Researcher: A tryptophan on a helix marks this site on the anti-sigma factor antagonist from Micromonospora, and the binder is an antibody Fv.

The target sequence, possibly one domain of the protein, is: MREREERFHVETSVSDDAVCVRAVGVVDIATVAAFRAALWAAPARPELRVDLSGVRVLSAAGVRTLVAARLWVRAQGGELVLVDPPPVVERVLRATGLRRVMPVVAGAAPERLLAAV

The starting design is: VH: DVQLQESGPSLVKPSQTLSLTCSVTGDIDESFSPSWIRKFPGNRLEYMGYVFQEDLKFYNPSLKSRISITRDTSKNQYYLDLNSVTTEDTATYYCANVAGDYWGQGTLVTVSA VL: DIVLTQSPATLSVTPGNSVSLSCRASQSVLSNVHWYQQKSHESPRLLIKYASTLVSGIPSRFSGSGSGTDFTLSINSVETEDFGMYFCQQTMQLPRTFGGGTKLEIK

Computed backbone of the complex, before any changes:
Amino acid sequence: MREREERFHVETSVSDDAVCVRAVGVVDIATVAAFRAALWAAPARPELRVDLSGVRVLSAAGVRTLVAARLWVRAQGGELVLVDPPPVVERVLRATGLRRVMPVVAGAAPERLLAAV
Amino acid sequence: DVQLQESGPSLVKPSQTLSLTCSVTGDIDESFSPSWIRKFPGNRLEYMGYVFQEDLKFYNPSLKSRISITRDTSKNQYYLDLNSVTTEDTATYYCANVAGDYWGQGTLVTVSA
Amino acid sequence: DIVLTQSPATLSVTPGNSVSLSCRASQSVLSNVHWYQQKSHESPRLLIKYASTLVSGIPSRFSGSGSGTDFTLSINSVETEDFGMYFCQQTMQLPRTFGGGTKLEIK
Repeated sequence: MREREERFHVETSVSDDAVCVRAVGVVDIATVAAFRAALWAAPARPELRVDLSGVRVLSAAGVRTLVAARLWVRAQGGELVLVDPPPVVERVLRATGLRRVMPVVAGAAPERLLAAV
Repeated sequence: DVQLQESGPSLVKPSQTLSLTCSVTGDIDESFSPSWIRKFPGNRLEYMGYVFQEDLKFYNPSLKSRISITRDTSKNQYYLDLNSVTTEDTATYYCANVAGDYWGQGTLVTVSA
Repeated sequence: DIVLTQSPATLSVTPGNSVSLSCRASQSVLSNVHWYQQKSHESPRLLIKYASTLVSGIPSRFSGSGSGTDFTLSINSVETEDFGMYFCQQTMQLPRTFGGGTKLEIK
């Protein structure tokens, strides 16, 4: 047993127009502190993109964190946008009413792939 | 729309606490986050701090922990307390939201014996 | 603290002419520079956010450019209501800081 699958990790990337925070794994009470820390540490940009494509579980704690992050981003004059929530996350967003207030977009072709080409 | 108005004393003695109120009227949402800025004689602006949802606060280290920003959500009022003032704290004090698109008219506070 | 240096301190212009105001940061702030106007006896008014985004309701004669350390506010065809103080602000690093201002006055 060489490696264990990480329960949660986050990646942050910054560009001139946006900051992207990609969450991967399970967002619950045990991991939400790392998710929150990444969202709050993201520099203020016109847009904060939260990529949920790798999220397998979004708990109530994760939902509350997204709500708070959106409010803080908007307090700074920016917008929070959700990217590629998978079906399980999309159901949570709809059940909580967040789908009405958080823009959701499909991921564009990865800019990391375009830059490598 | 949103309107902000500062109120409080215009004259404060050295060593006392400067206390100001920002009254907010209009249709604010949960993303509204008050902040305080002051303008010294000579047009120098200083960002003093902000509060967001009582969990996230920032106070400028230049104020050496003399500052407190608090809120009363039932009254839509936000408070600045600046302890142990000196004549160097004489300035026009503004409340504004963190995004900077709503400002009060400002109130001049003079610190003098 | 990030220092913002505005130049010139005073700029005299005849209405109808165009001007550019400079703001230089002591270290990179990416595009996290915002421009405010303050007329006599008024509060600051946000004109430009994130270096180049014109705020809703601000006349299109105002524009902003730059990234990193060098930023410019441009006013195309200055009008009489444009005279007053102009401040830049950075929000990349706490504490947020302002420049010393440029006074735009009638020539």

How do they meet?

Modeller: Every structure and binding outcome here is computed rather than measured. HC and LC mark the binder's heavy and light chains, numbered sequentially rather than by an antibody scheme, and residues without a chain label are the target's.

That tryptophan is Trp72, surrounded by HC Tyr50, HC Phe52, HC Leu56 and HC Val98. The heavy chain also reaches Trp40, Leu71, Arg74 and Ala75. The light chain meets the loop from Pro43 to Arg45, along with Asp16.

Researcher: In the first trial, I wonder whether LC Ser31 to Gly makes this a weaker binder in the predictions.

Modeller: Not weaker, just about equivalent as modelled. This CDR-L1 serine hydrogen-bonds to Arg45 and the backbone of Asp16, whereas glycine only grazes Asp16. Those bonds seem to add little, perhaps because water can replace them. The starting design remains the baseline.

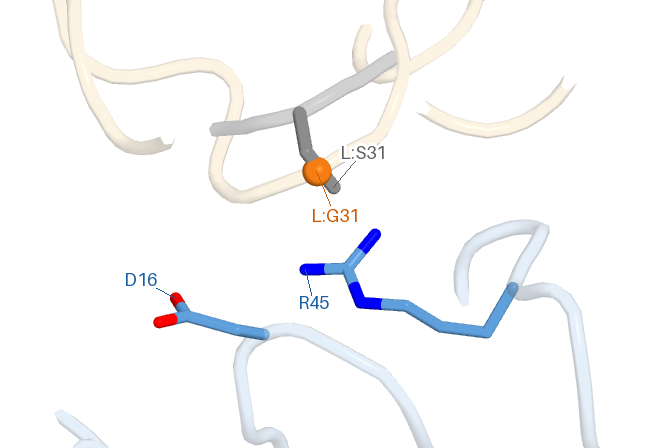
LC Ser31 to Gly beside Asp16 and Arg45, with the old side chain in gray, the new one in orange and target residues in blue. In every panel, a dashed line is a polar contact in that particular model; the discussion ignores those that don't recur across predictions.

Researcher: Assess whether HC Ser33 to Pro damages predicted binding.

Modeller: It does; predicted binding suffers badly, and the mutation is dropped. The serine, in CDR-H1, lightly brushes Trp72 and Ala75, and the proline variant cannot be placed reliably on the target. Proline restricts the backbone and lacks an amide hydrogen, so it may distort the loop next to Trp72.

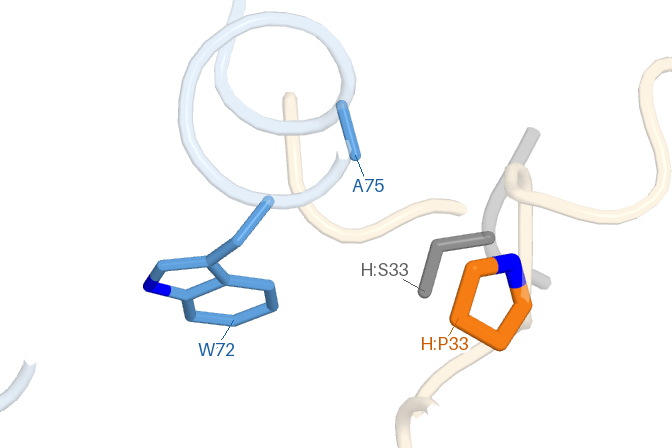
HC Ser33 to Pro, with Trp72 and Ala75.

Researcher: Does HC Tyr50 to Ile strengthen the modelled binding?

Modeller: No, modelled binding gets weaker, so the tyrosine stays. Its ring in CDR-H2 rests against Trp72, while the isoleucine variant has no dependable pose. A shorter, branched side chain probably cannot replace the broad face that tyrosine offers the indole.

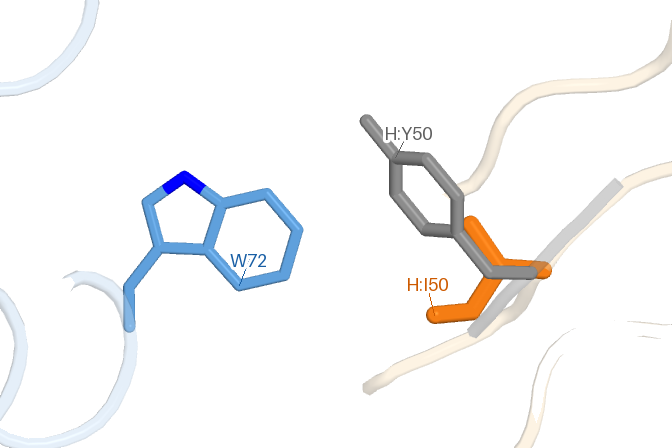
HC Tyr50 to Ile, laid onto the earlier design's pose beside Trp72.

Researcher: Assume HC Leu56 to Ile is introduced. Is binding predicted to drop?

Modeller: No, it's predicted to stay level. Either isomer at this CDR-H2 position lies against Trp40 and Trp72, as suits their similar chemistry. LC Lys49 gains a hydrogen bond to the backbone of Gly77 without evident benefit, and the baseline stands.

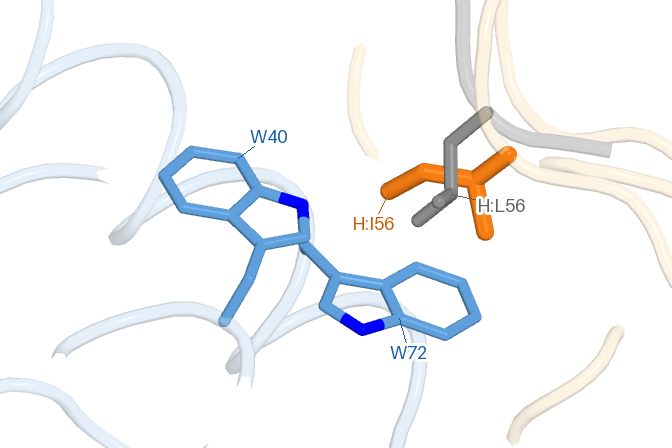
HC Leu56 to Ile, with Trp40 and Trp72.

Researcher: Might you tell me whether HC Glu30 to Ile, HC Leu56 to Phe and LC Ser31 to Asp together make a weaker predicted binder?

Modeller: Yes, a far weaker one by prediction, and none is kept. In the baseline, HC Glu30 leans on Leu71, HC Leu56 meets the tryptophans, and LC Ser31 bonds to Asp16 and Arg45. The variant's placement is too uncertain to read new contacts. Phenylalanine could crowd the tryptophans, or either charge change could be responsible.

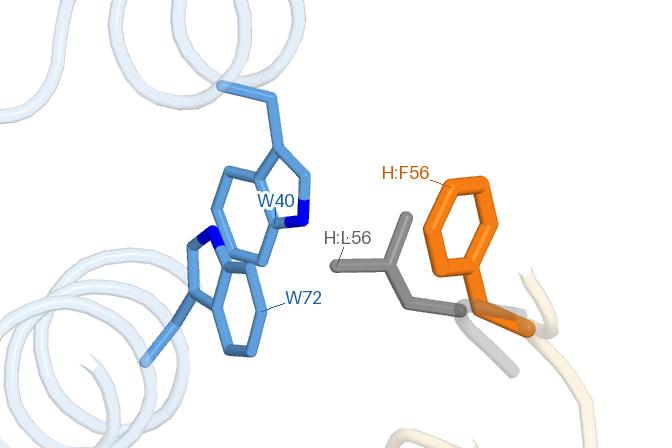
HC Leu56 to Phe, laid onto the earlier design's pose near Trp40 and Trp72.

Researcher: Assess whether HC Leu56 to Asn harms computed binding.

Modeller: It doesn't; computed binding improves, and this becomes the baseline. Asparagine still lies against Trp40 and Trp72, while HC Asp55 gains a salt bridge with Arg36 and LC Leu30 reaches Val14. Since isoleucine makes no difference here, my inference is that a smaller, polar residue helps the loop settle toward Arg36.

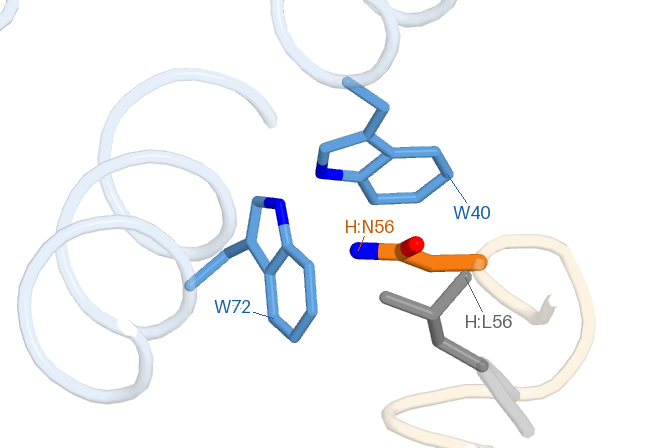
HC Leu56 to Asn, with Trp40 and Trp72.

Researcher: Do HC Ser33 to Gly, LC Ser31 to Met and LC Arg96 to Gln strengthen predicted binding?

Modeller: No, predicted binding gets weaker, and the baseline holds. HC Gly33 loses the serine's faint touch on Trp72 and Ala75, and LC Gln96 in CDR-L3 loses the arginine's on Gln76. LC Met31 rests on Asp16 in place of bonding to Arg45.

LC Tyr50 gains a hydrogen bond to the Gln76 backbone, but HC Asp55 parts from Arg36, HC Asn56 from Trp40 and LC Leu30 from Val14. Those losses may explain the decline, though no single mutation can be blamed.

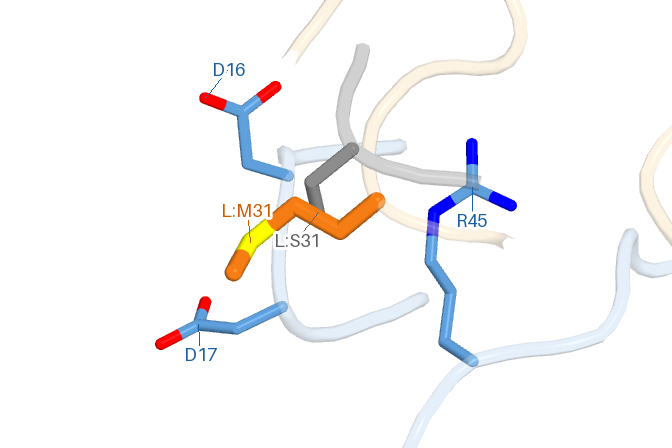
LC Ser31 to Met, with Asp16, Asp17 and Arg45.

Researcher: Suppose HC Ser33 to Val, LC Tyr50 to Glu and LC Met92 to Tyr are introduced. Is binding predicted to drop?

Modeller: No, it's predicted to rise, and all three enter the baseline. HC Val33 packs against Trp72 and Ala75, which serine only skims. In CDR-L2, LC Glu50 replaces the tyrosine's packing on Arg45 and Pro46 with a salt bridge to Arg45. In CDR-L3, LC Tyr92 covers Pro43 as methionine does.

HC Ser31 gains a hydrogen bond to the Leu71 backbone, and HC Gln53 gains one to Arg36. HC Phe52 trades Ala75 for Trp40, while HC Ala99 leaves Gln76 and LC Leu30 leaves Val14. Fuller nonpolar packing and charge pairing are both plausible causes, but the trial doesn't separate them.

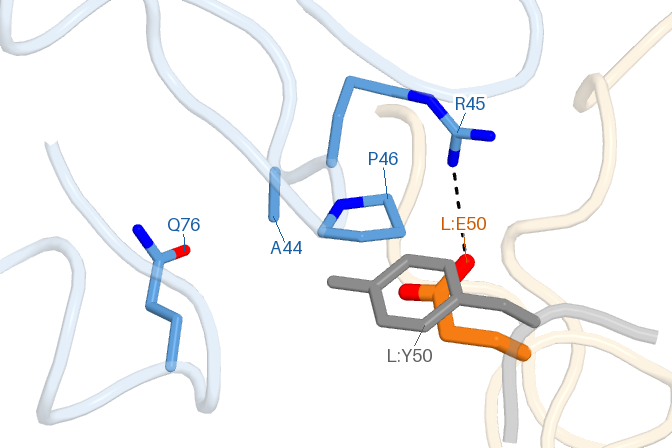
LC Tyr50 to Glu, with Ala44, Arg45, Pro46 and Gln76.

Researcher: I wonder whether HC Ser31 to Asn, HC Tyr50 to Leu and LC Tyr92 to Lys give a weaker binder in the model.

Modeller: Yes, a much weaker one as modelled, so they are discarded. The original residues supply the hydrogen bond to Leu71's backbone, the ring against Trp72 and the cover for Pro43, respectively. No trustworthy arrangement emerges for the variant. Losing the ring of HC Tyr50 echoes the isoleucine trial, though the other mutations may contribute.

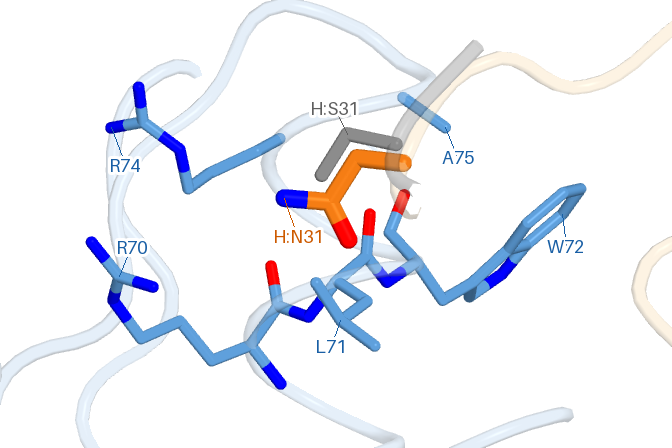
HC Ser31 to Asn, laid onto the earlier design's pose near Leu71, Trp72, Arg74 and Ala75.

Researcher: Assess whether HC Gln53 to Ile damages predicted binding.

Modeller: It doesn't; predicted binding improves, giving a new baseline. This CDR-H2 position exchanges its hydrogen bond to Arg36 for packing against Ala68. Next door, HC Glu54 gains a salt bridge with Arg36, a backbone hydrogen bond to Trp40 and contact with Ala68, while HC Phe52 and HC Asp55 let go of Trp40. Isoleucine appears to suit the small nonpolar patch on the helix, leaving Arg36 to a charged partner.

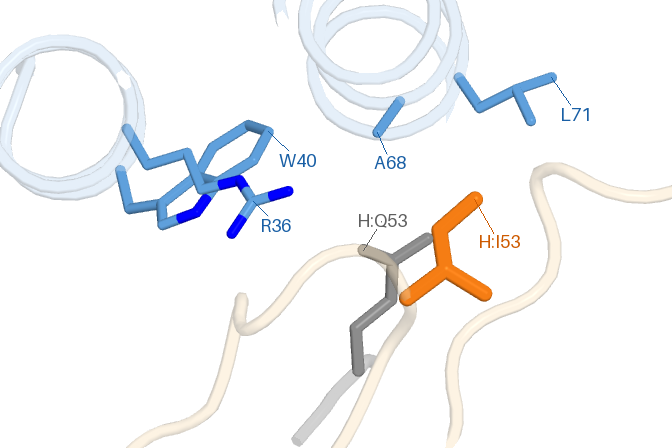
HC Gln53 to Ile, with Arg36, Trp40, Ala68 and Leu71.

Researcher: Does HC Asn56 to Leu, restoring the starting residue, strengthen computed binding?

Modeller: No, computed binding gets far weaker, so asparagine stays. Leucine meets the same tryptophans, but HC Glu54 loses its bridge to Arg36, HC Ile53 leaves Ala68 and HC Ser31 leaves Ala75. A new hydrogen bond between the backbones of HC Ala99 and Ala75 doesn't compensate. This supports the idea that asparagine acts by positioning its neighbours.

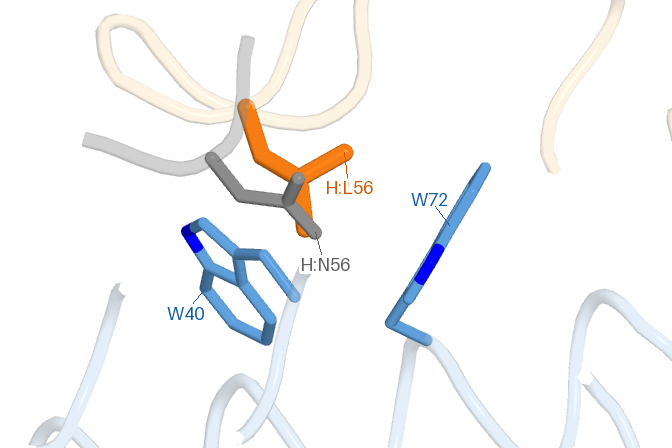
HC Asn56 to Leu, with Trp40 and Trp72.

Researcher: Assume HC Glu54 to Phe is introduced. Is binding predicted to drop?

Modeller: Yes, it's predicted to drop steeply, and glutamate is retained. It forms salt bridges with Arg36 and Arg64, makes backbone hydrogen bonds to Arg36 and Trp40, and lies against Arg64 and Ala68. The phenylalanine variant finds no convincing fit. A bulky neutral ring presumably leaves these arginines without their countercharge.

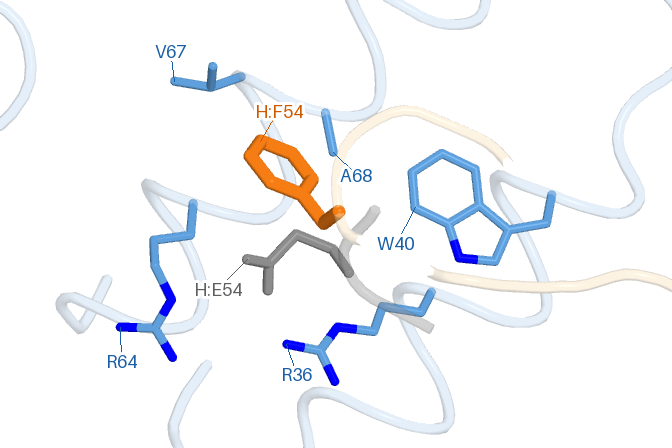
HC Glu54 to Phe, laid onto the earlier design's pose among Arg36, Trp40, Arg64 and Ala68.

Researcher: Could you tell me whether HC Ile28 to Val, LC Val29 to Ile and LC Val33 to Leu make a weaker predicted binder?

Modeller: Not weaker, just comparable in the predictions, so the baseline is unchanged. These CDR-H1 and CDR-L1 positions have no persistent contact with the target before or after, and each stays aliphatic.

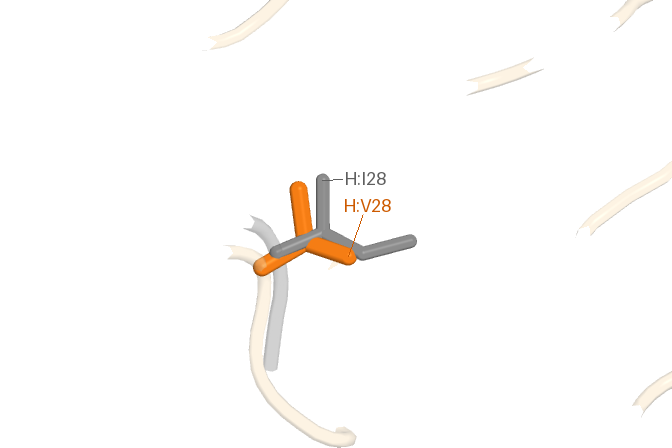
A close-up of HC Ile28 to Val, with no target residue near enough to draw.

Researcher: Assess whether HC Ile28 to Val alone harms modelled binding.

Modeller: It doesn't; modelled binding is stable. Neither residue engages the target consistently, and the loop apparently tolerates the smaller side chain. The baseline keeps isoleucine.

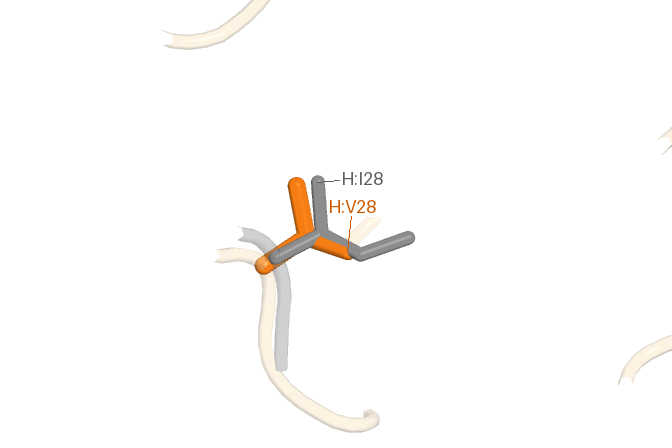
HC Ile28 to Val alone, with no target residue close enough to show.

Researcher: Does LC Val33 to Leu alone strengthen predicted binding?

Modeller: No, predicted binding stays about the same, and valine remains. The longer side chain still makes no lasting target contact. With the previous trial, this suggests that the triple mutation hides no large opposing effects.

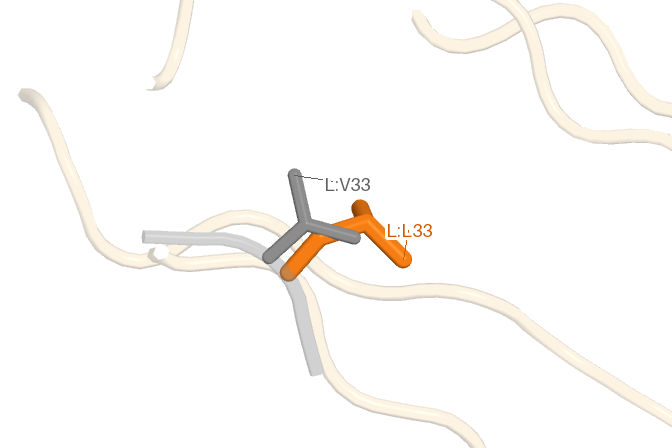
LC Val33 to Leu, with no target residue within drawing range.

Researcher: Suppose LC Thr91 to Asp is introduced. Is binding predicted to fall?

Modeller: No, it's predicted to hold level, and the mutation isn't carried forward. Both residues at this CDR-L3 position only graze Ala44, although LC Asn32 gains packing against Arg45. The added charge forms no salt bridge with the target, which may be why it brings nothing.

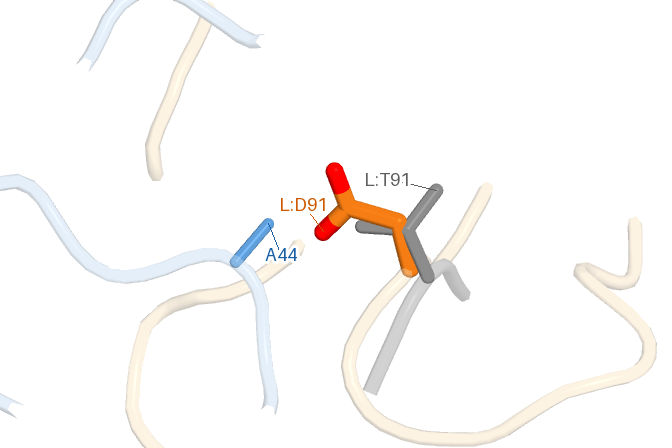
LC Thr91 to Asp, with Ala44.

Researcher: I wonder whether LC Leu30 to Phe makes the computed binding weaker.

Modeller: Not weaker, just equivalent as computed, so leucine stays. It rests on Arg45 from CDR-L1, and phenylalanine extends that contact to Val14, Ser15 and Asp16. The contacts don't explain why the wider footprint gives no gain.

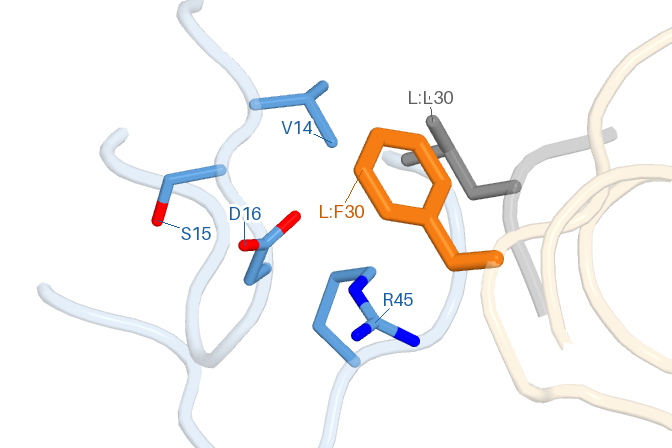
LC Leu30 to Phe, with Val14, Ser15, Asp16 and Arg45.

Researcher: Which design comes out best overall?

Modeller: The one carrying HC Ser33 to Val, HC Gln53 to Ile, HC Leu56 to Asn, LC Tyr50 to Glu and LC Met92 to Tyr. It is predicted to bind far better than the start, with a confidently modelled interface.

Its sequence is: VH: DVQLQESGPSLVKPSQTLSLTCSVTGDIDESFVPSWIRKFPGNRLEYMGYVFIEDNKFYNPSLKSRISITRDTSKNQYYLDLNSVTTEDTATYYCANVAGDYWGQGTLVTVSA VL: DIVLTQSPATLSVTPGNSVSLSCRASQSVLSNVHWYQQKSHESPRLLIKEASTLVSGIPSRFSGSGSGTDFTLSINSVETEDFGMYFCQQTYQLPRTFGGGTKLEIK

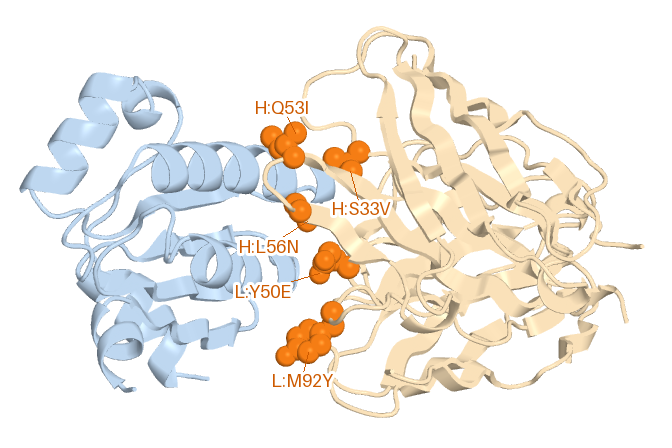
The whole final complex, with the target in pale blue, the binder in pale orange and side chains that differ from the start as orange spheres.

Researcher: What does this target want from a binder?

Modeller: The predictions favor a nonpolar centre flanked by acidic partners for the target's arginines. Around Trp72, that means aromatic rings at HC Tyr50 and HC Phe52 and compact side chains at HC Val33 and HC Val98, with HC Ile53 against Ala68 and HC Ser31 bonding to Leu71's backbone. On one flank, HC Glu54 pairs with Arg36 and Arg64, and small, polar HC Asn56 is preferred to leucine nearby. On the other, LC Glu50 pairs with Arg45 and LC Tyr92 covers Pro43, though their benefit is seen only together with HC Val33.

The predictions argue against proline at HC position 33, an aliphatic replacement for HC Tyr50, phenylalanine in place of HC Glu54, and a return to leucine at HC position 56. Conservative swaps away from the interface and extra bulk at LC position 30 leave expected binding about where it is.